The target was an Ig-like domain-containing protein: MELLPLLCLCLLTRSGVTSAQTNGPAPITVEEDRYVMLPCSLSNKEDITSGVFDWKKDGADAFFYANGQHSNTGRGGQIQQFKGRVFHFEDELKHGNASIIITNTKVADSGNYTCYFPKLQPPQTFKIELVVGEYVH

The starting binder was a nanobody (VHH): QVQLQESGGGLVQAGGSLRLSCKASGITFRFSLLTWYRQAPGKERELVALILDSGLTSTVDSVKGRFTISRDNVQNTVYLEMNNLKPEDTAVYYCNAENQALNASYWGQGTQVTVSS

The two are predicted to dock like this:
Amino acid sequence: MELLPLLCLCLLTRSGVTSAQTNGPAPITVEEDRYVMLPCSLSNKEDITSGVFDWKKDGADAFFYANGQHSNTGRGGQIQQFKGRVFHFEDELKHGNASIIITNTKVADSGNYTCYFPKLQPPQTFKIELVVGEYVH
Amino acid sequence: QVQLQESGGGLVQAGGSLRLSCKASGITFRFSLLTWYRQAPGKERELVALILDSGLTSTVDSVKGRFTISRDNVQNTVYLEMNNLKPEDTAVYYCNAENQALNASYWGQGTQVTVSS
């Protein structure tokens, strides 16, 4: 009777759940009622404080920023699901960091996210899959 | 036993300043998301500011430029520096520590901030 294969199988299934540490785009996984950072950073770290970045989930508006105005300052279009739960990092904009944090995560937050910079030449798009699990015991 | 204990609240005149502290015992704040929330009478609890272990911060627009969150992982303390206080900042302020590796979320009991006009 081999105990080692069962142990290896458990470790393998647990170790494959991060997007930042695998070759290619792996989904980001988090449990509900937690938080998650969705990374979006320009490699050249250019200042985007006066720029535009646009986060969508499955084509719906998750978070929009343009030159100091954004979804939490009353810019329209953010779907109700995200109101009051999505935040950017103001002091990181000068370093090209358009990452967002989603607080109080919900299973319904699962989906395909895009981070889009329409004013760059050329425009750039980053894609992330988020999977929110129902709970952790 | 894990406890989070807020301090530094009180009564202050509009335009004044307060510094809130939240100290943990029984757990380290390292690797935790730390958040200040507030709840005004008759209103839902709302997020005010957050800080990750990396030092990244976010603040809600209603307090942007007036409130600053910071952390000291050695002293296991998170701070909220509140300047230019307004009557609408009157609320009970709560600290929260969320550690995803431990699958744990802890709340303080709250500290009252009252801003008189």
């Amino acid at each position: 009777m081999e105990l080692l294969p069962l142990l290896c199988l458990c470790l393998l299934t647990r170790s494959g759940v991060t997007s930042a540490q695998t070759n290619g785009p792996a989904p980001i996984t988090v449990e509900e009622d937690r938080y998650v950072m969705l990374p979006c950073s320009l490699s050249n770290k250019e200042d985007i404080t006066s720029g535009v970045f646009d986060w969508k989930k499955d084509g719906a508006d998750a978070f929009f920023y343009a030159n100091g105005q954004h979804s939490n300052t009353g810019r329209g279009g953010q779907i109700q699901q995200f109101k009051g739960r999505v935040f950017h990092f103001e002091d990181e904009l000068k370093h090209g960091n358009a990452s967002i944090i989603i607080t109080n995560t919900k299973v319904a937050d699962s989906g395909n996210y895009t981070c889009y910079f329409p004013k760059l030449q050329p425009p750039q798009t980053f894609k992330i899959e988020l999977v929110v699990g129902e709970y952790v015991h | 036993q894990v406890q989070l204990q807020e301090s530094g609240g009180g009564l202050v005149q509009a335009g004044g300043s307060l510094r809130l502290s939240c100290k943990a015992s029984g757990i380290t704040f390292r690797f935790s998301l730390l958040t200040w929330y507030r709840q005004a009478p008759g209103k839902e609890r709302e997020l005010v500011a957050l800080i990750l272990d990396s030092g990244l911060t976010s603040t809600v627009d209603s307090v942007k430029g007036r409130f600053t969150i910071s952390r000291d992982n050695v002293q296991n303390t998170v701070y909220l520096e509140m300047n230019n206080l307004k009557p609408e900042d009157t609320a009970v302020y709560y600290c929260n520590a969320e550690n995803q590796a431990l699958n744990a979320s802890y709340w303080g009991q709250g500290t009252q901030v009252t801003v008189s006009s």

The site combined a hydrophobic patch (target Y35, F87, F89 and I101) with polar residues such as R34, H70 and E90. Binder L33, L47, L50, L52 and L56 covered the patch, while CDR3 met target R34 and Y35. Numbering is sequential along each chain, with no antibody scheme applied. All structures and outcomes here were computed, and none was tested in the laboratory.

## Design 1: S58→D

With S58→D in CDR2, the nanobody was predicted to bind far worse than the start. The serine had hydrogen-bonded to the backbone of target H88, and the mutant could not be placed reliably on the target. A charged carboxylate may have been costly to bury against that backbone.

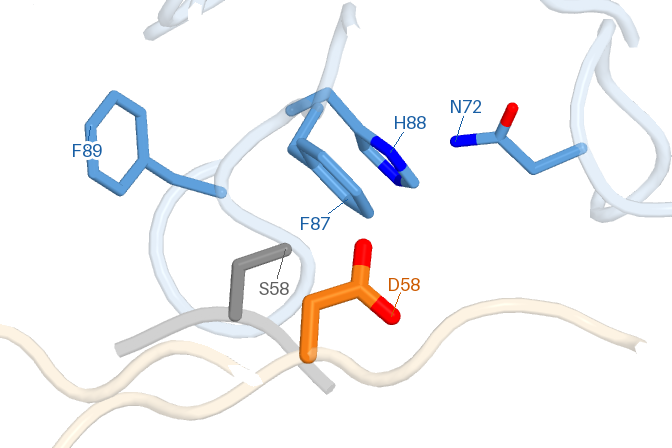
Binder S58→D near target N72, F87, H88 and F89, with the old side chain gray, the new one orange and target residues blue. Here and below, any dashes link polar atoms that lie close in one sampled model; a bond that most other predictions lack is treated as absent in the text.

## Design 2: L33→I, T57→F, S58→H

Combining L33→I in CDR1 with T57→F and S58→H in CDR2 gave a poorer predicted binder than the start. Binder L33 had rested against target Y35 and I101, T57 had grazed F89, and S58 had bonded to the H88 backbone. No dependable pose emerged to show which mutation was responsible.

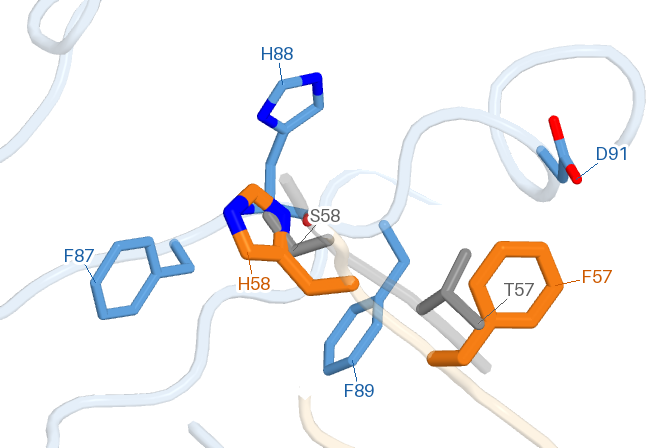
Binder S58→H and T57→F beside target F87, H88, F89 and D91.

## Design 3: E98→Q

The CDR3 mutation E98→Q made a far better predicted binder, which became the current lead. Glutamine gave up a salt bridge to target R34, kept the packing against R34 and Y35, and hydrogen-bonded to the backbone of D33. Binder L50 also gained contact with target F87. An amide can donate a hydrogen bond where a carboxylate cannot, which may have outweighed the salt bridge in this version of the loop.

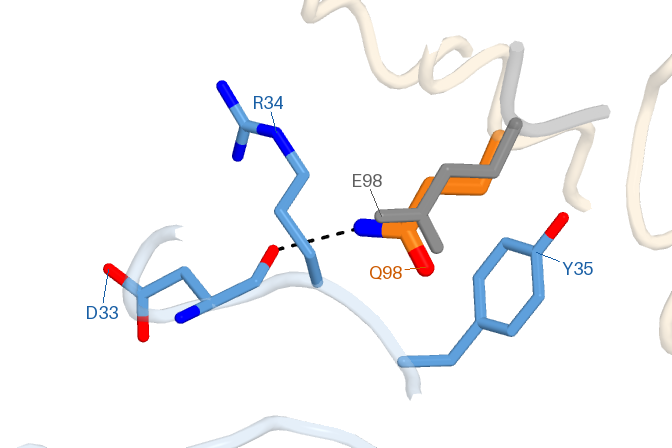
Binder E98→Q with target D33, R34 and Y35.

## Design 4: L33→R, S58→G

The design carrying L33→R and S58→G was predicted to bind far worse than the current lead. Its position on the target was uncertain. Arginine put a charge where leucine had met target Y35 and I101, and glycine removed the hydroxyl beside the H88 backbone. Either could have caused the loss.

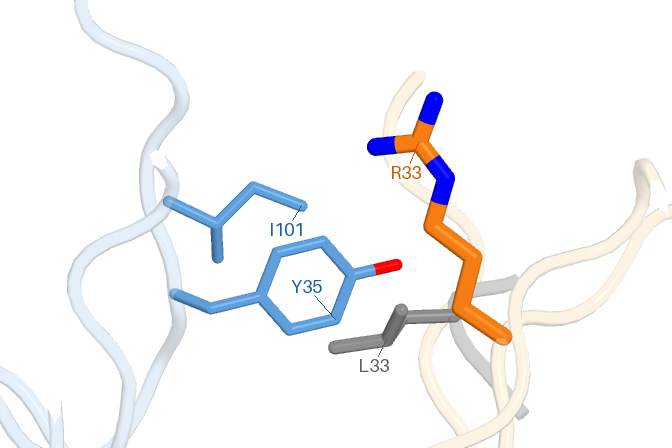
Binder L33→R next to target Y35 and I101.

## Design 5: L50→W, Q100→N

Pairing L50→W in CDR2 with Q100→N in CDR3 produced a much poorer predicted binder. L50 had lain against target F87 and I101, while Q100 had packed against and hydrogen-bonded to target Y35. The mutant had no trustworthy pose, but tryptophan may have been too large for the space leucine filled.

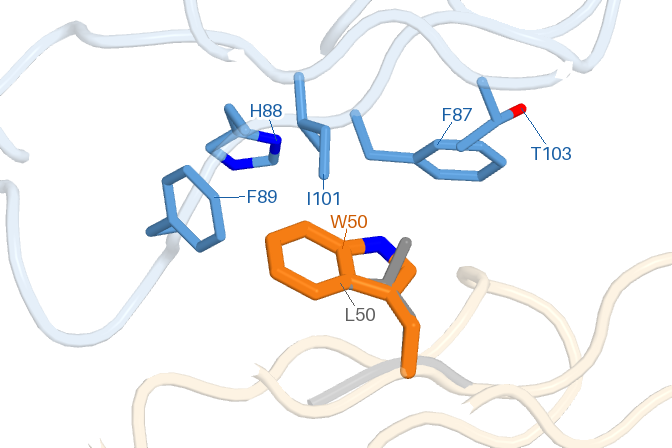
Binder L50→W, laid onto the earlier design's pose, among target F87, H88, F89, I101 and T103.

## Design 6: Q100→N, S105→R

With Q100→N and S105→R, both in CDR3, the design was predicted to bind better and became the current lead, retaining Q98. N100 kept the hydrogen bond to the backbone of target Y35 and packed against both Y35 and R34. S105 had made no lasting contact, whereas arginine just reached target D33 and N104. Attraction to the acidic D33 may have helped, though neither mutation was tested alone. The result also pointed to tryptophan as the likely problem in design 5.

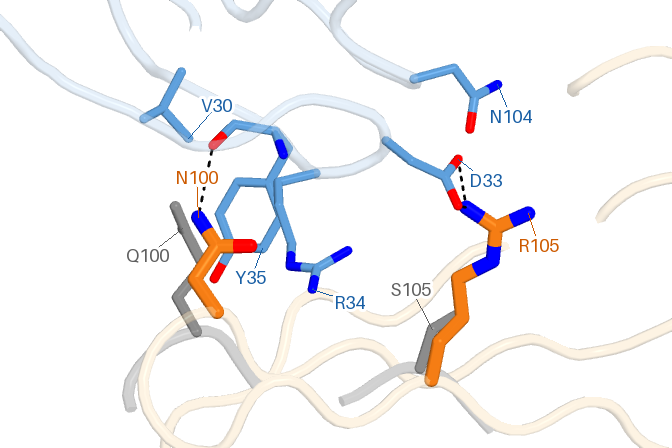
Binder Q100→N and S105→R near target D33, R34, Y35 and N104.

## Design 7: F31→D, L33→N

The CDR1 mutations F31→D and L33→N left a far poorer predicted binder than the current lead. Position 31 lost only a faint contact with target Y35. N33 still touched Y35 and bonded to it through its own backbone, but no longer reached I101. Although binder T35 and R105 gained contacts, L50 lost target F87, Q98 its bond to D33, and N100 its packing on R34. The new contacts apparently could not replace the old fit.

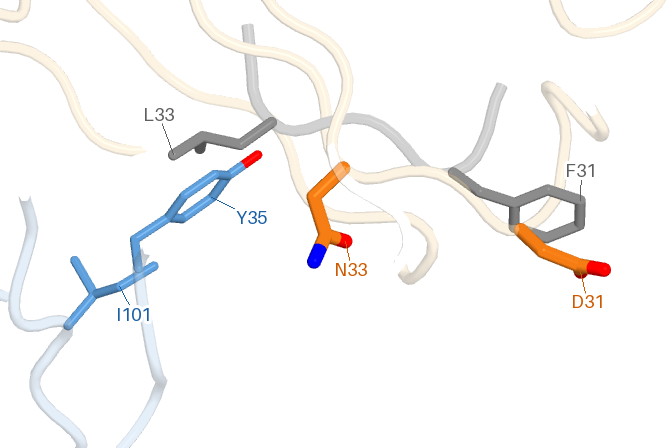
Binder L33→N and F31→D with target Y35 and I101.

## Design 8: L33→S, S58→N

After L33→S and S58→N, the nanobody was predicted to bind much worse. S33 kept target Y35 but lost I101, while N58 preserved the bond to the H88 backbone and added packing on F87. The pose shifted, and binder L50, Q98 and N100 lost the same contacts as in design 7. That shared pattern suggested that a small polar residue at 33 supported the hydrophobic interface poorly.

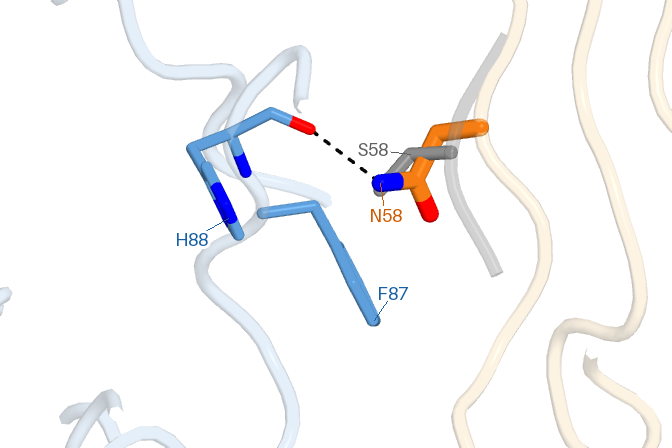
Binder S58→N beside target F87 and H88.

## Design 9: T57→E, N100→Y

T57→E together with N100→Y gave a poorer predicted binder. Threonine had only brushed target H88 and F89, but glutamate sat near target D91, where like charges probably repelled. Y100 made little contact with target Y35, giving up asparagine's packing and hydrogen bond. Binder N103 also lost target Y135, although L52 gained I101.

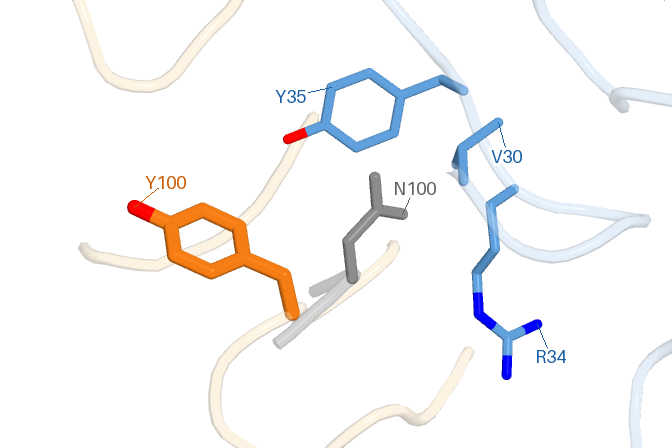
Binder N100→Y near target V30, R34 and Y35.

## Design 10: F31→Y, L52→Y, R105→H

A design with F31→Y, L52→Y and R105→H, one mutation in each CDR, was predicted to bind worse. Position 31 stayed marginal. Y52 kept target Y35 but traded F89 for M37 and I101, and H105 only grazed target D33. Losing F89 or most of the positive charge near D33 could have mattered, but the contacts did not settle it.

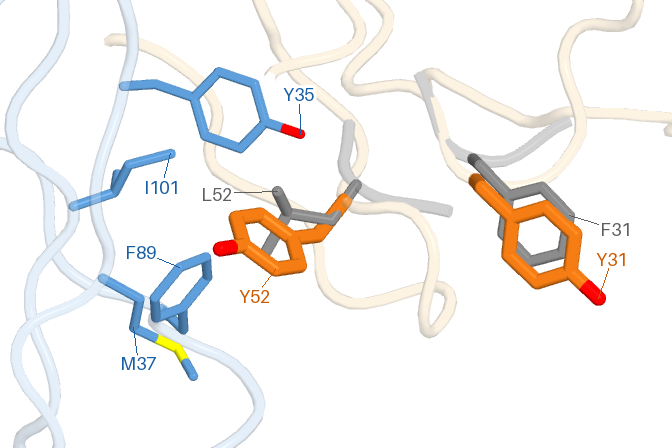
Binder L52→Y and F31→Y with target Y35, M37, F89 and I101.

## Design 11: L52→G, T57→I, N100→W

Introducing L52→G, T57→I and N100→W made a far poorer predicted binder, with no reliable placement on the target. Glycine removed the side chain that had spanned target Y35 and F89, and tryptophan replaced a compact amide bonded to the Y35 backbone. Both were plausible causes, while T57 had been peripheral.

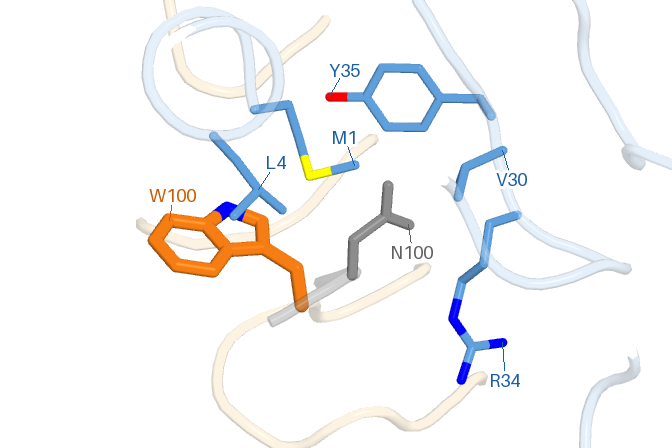
Binder N100→W with target residues including V30, R34 and Y35.

## Design 12: S32→F, N103→L

With S32→F in CDR1 and N103→L in CDR3, the design was predicted to bind about as well as the current lead, which was kept. Position 32 lost a glancing contact with target Y35. N103 had hydrogen-bonded to target R34 and Y135, whereas leucine only skimmed E31 and R34. Those bonds may have been worth little, as is common where water competes for them.

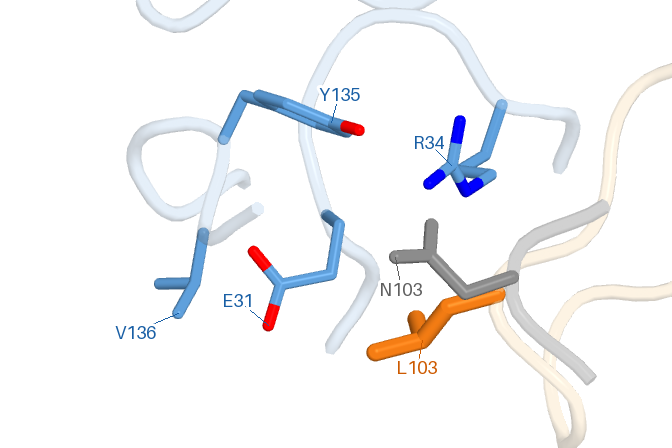
Binder N103→L near target E31, R34, Y135 and V136.

## Design 13: L33→Y, S58→N, N100→F

The combination of L33→Y, S58→N and N100→F was predicted to bind far worse, and no clear binding mode emerged. Tyrosine may have crowded leucine's place against target Y35 and I101, and phenylalanine lacked an amide to bond with the Y35 backbone. N58 had kept its bond to target H88 in design 8, but its role here was unknown.

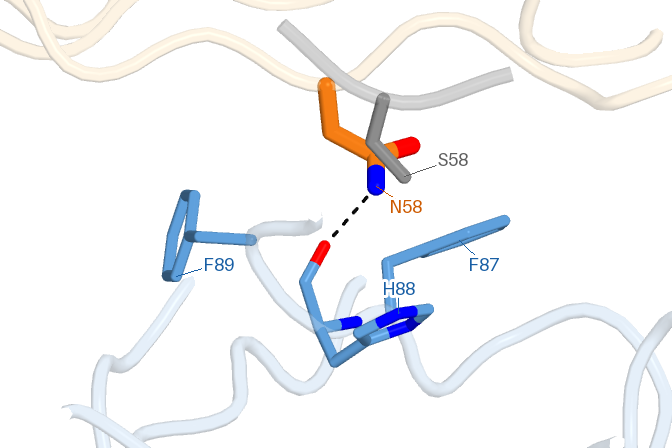
Binder S58→N alongside target F87, H88 and F89.

## Design 14: L52→F, Q98→W

L52→F and Q98→W yielded a much poorer predicted binder. Both kept their earlier packing partners, with F52 adding target I101 and W98 adding T103 and N104, and binder S58 and N103 gained contacts too. However, the hydrogen bond from position 98 to the backbone of target D33 disappeared. The contacts did not explain so large a drop, though the bulky rings may have strained the fit.

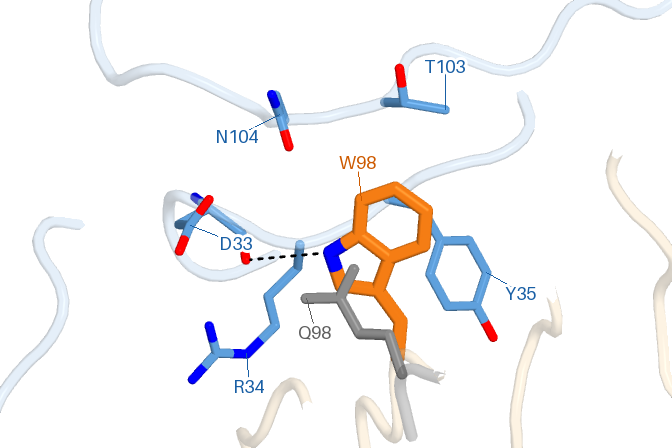
Binder Q98→W among target D33, R34, Y35, T103 and N104.

## Design 15: F31→V, L50→Y

Carrying F31→V and L50→Y, the nanobody was predicted to bind far worse and could not be positioned with confidence. F31 had scarcely met target Y35, whereas L50 had packed against F87 and I101. As in design 5, an oversized aromatic residue at 50 was the likelier cause.

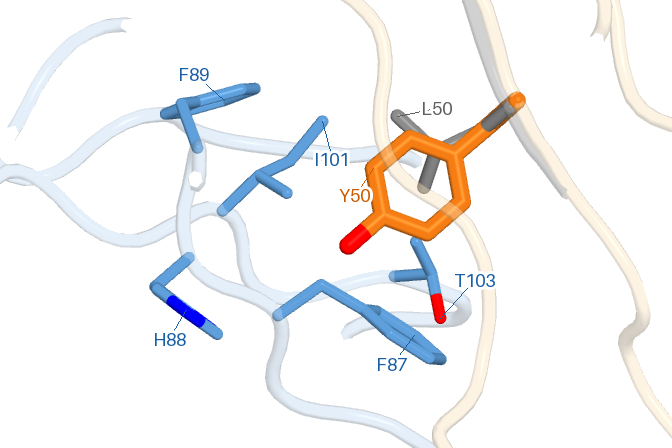
Binder L50→Y, laid onto the earlier design's pose, with target F87, H88, F89, I101 and T103.

## Design 16: L33→M

L33→M alone left predicted binding essentially unchanged and was not carried forward. Methionine stayed against target Y35 but lost I101. That contact therefore seemed dispensable when the side chain remained flexible and hydrophobic, so its loss alone probably did not explain designs 7 and 8.

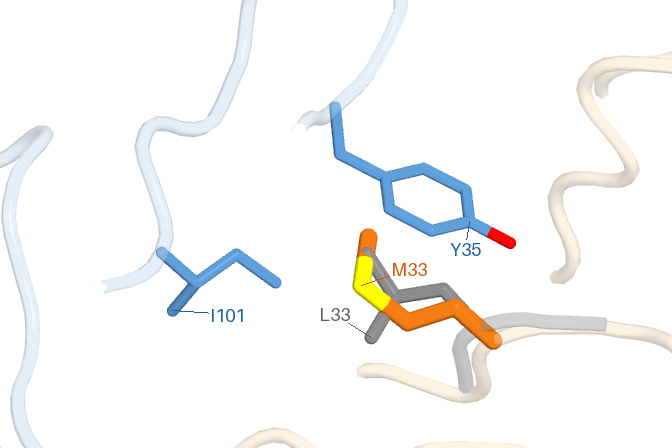
Binder L33→M beside target Y35 and I101.

## Design 17: Q98→E, N99→D, N100→Q

The CDR3 mutations Q98→E, N99→D and N100→Q gave a better predicted binder, which became the current lead. E98 packed against target R34 and Y35, and Q100 against Y35, but both positions lost their hydrogen bonds to the target backbone. Position 99 had no persistent contact before or after. Elsewhere, binder S32 and Y37 gained hydrogen bonds to target Y35 and N104 respectively, S58 gained packing on F89, and N103 lost its bond to Y135.

The local contacts did not explain the gain, which may have come from a subtle resettling of the interface. Since this design reversed the mutation of design 3, the preference at 98 probably depended on the surrounding loop.

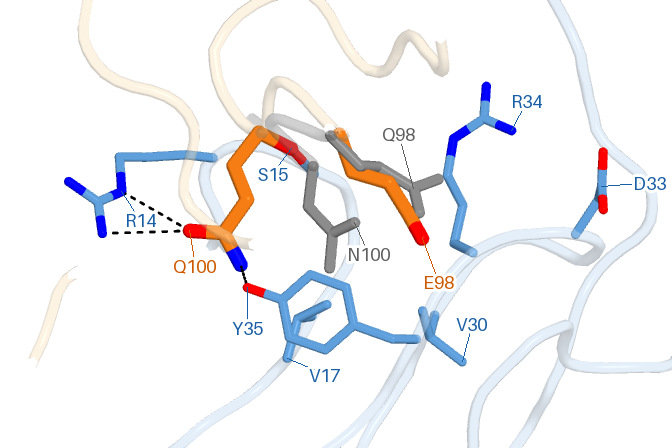
Binder N100→Q and Q98→E with target residues including V30, D33, R34 and Y35.

## The overall best and what the predictions favored

Design 17 was the best overall: QVQLQESGGGLVQAGGSLRLSCKASGITFRFSLLTWYRQAPGKERELVALILDSGLTSTVDSVKGRFTISRDNVQNTVYLEMNNLKPEDTAVYYCNAEDQALNARYWGQGTQVTVSS

It was predicted to bind far better than the start, with a confidently modelled interface. Because positions 98 and 100 had reverted, it differed only by N99→D and S105→R. In this complex, R105 formed a salt bridge with target D33 and a hydrogen bond to N104.

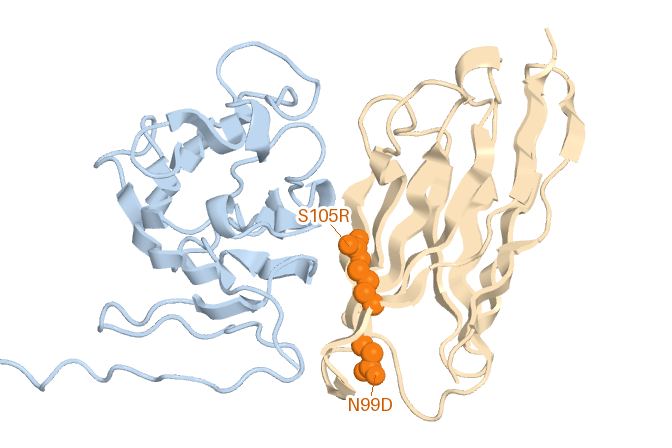
The whole final complex, with the target pale blue, the binder pale orange and side chains that differ from the start as orange spheres.

The predictions favored medium-sized aliphatic side chains over target Y35, F87, F89 and I101. Leucines at binder 33, 50 and 52 supplied these, with methionine tolerated at 33. Serine suited position 58 beside the target H88 backbone, and every design replacing it fared worse. Binder L47 and L56 extended the packing, while D61 and K64 paired with target H70 and E90, though none of these was varied.

In CDR3, the favored designs had glutamate or glutamine at 98 and an amide at 100, against target R34 and Y35, plus arginine at 105 near target D33. Positions 32 and 103 appeared more forgiving.

The predictions disfavored aspartate at 58, as well as designs with polar or charged residues at 33, glycine at 52, an acid at 57, or aromatic rings at 33, 50, 52, 98 or 100. Apart from D58, these warnings came from combined mutations, so each remained an inference.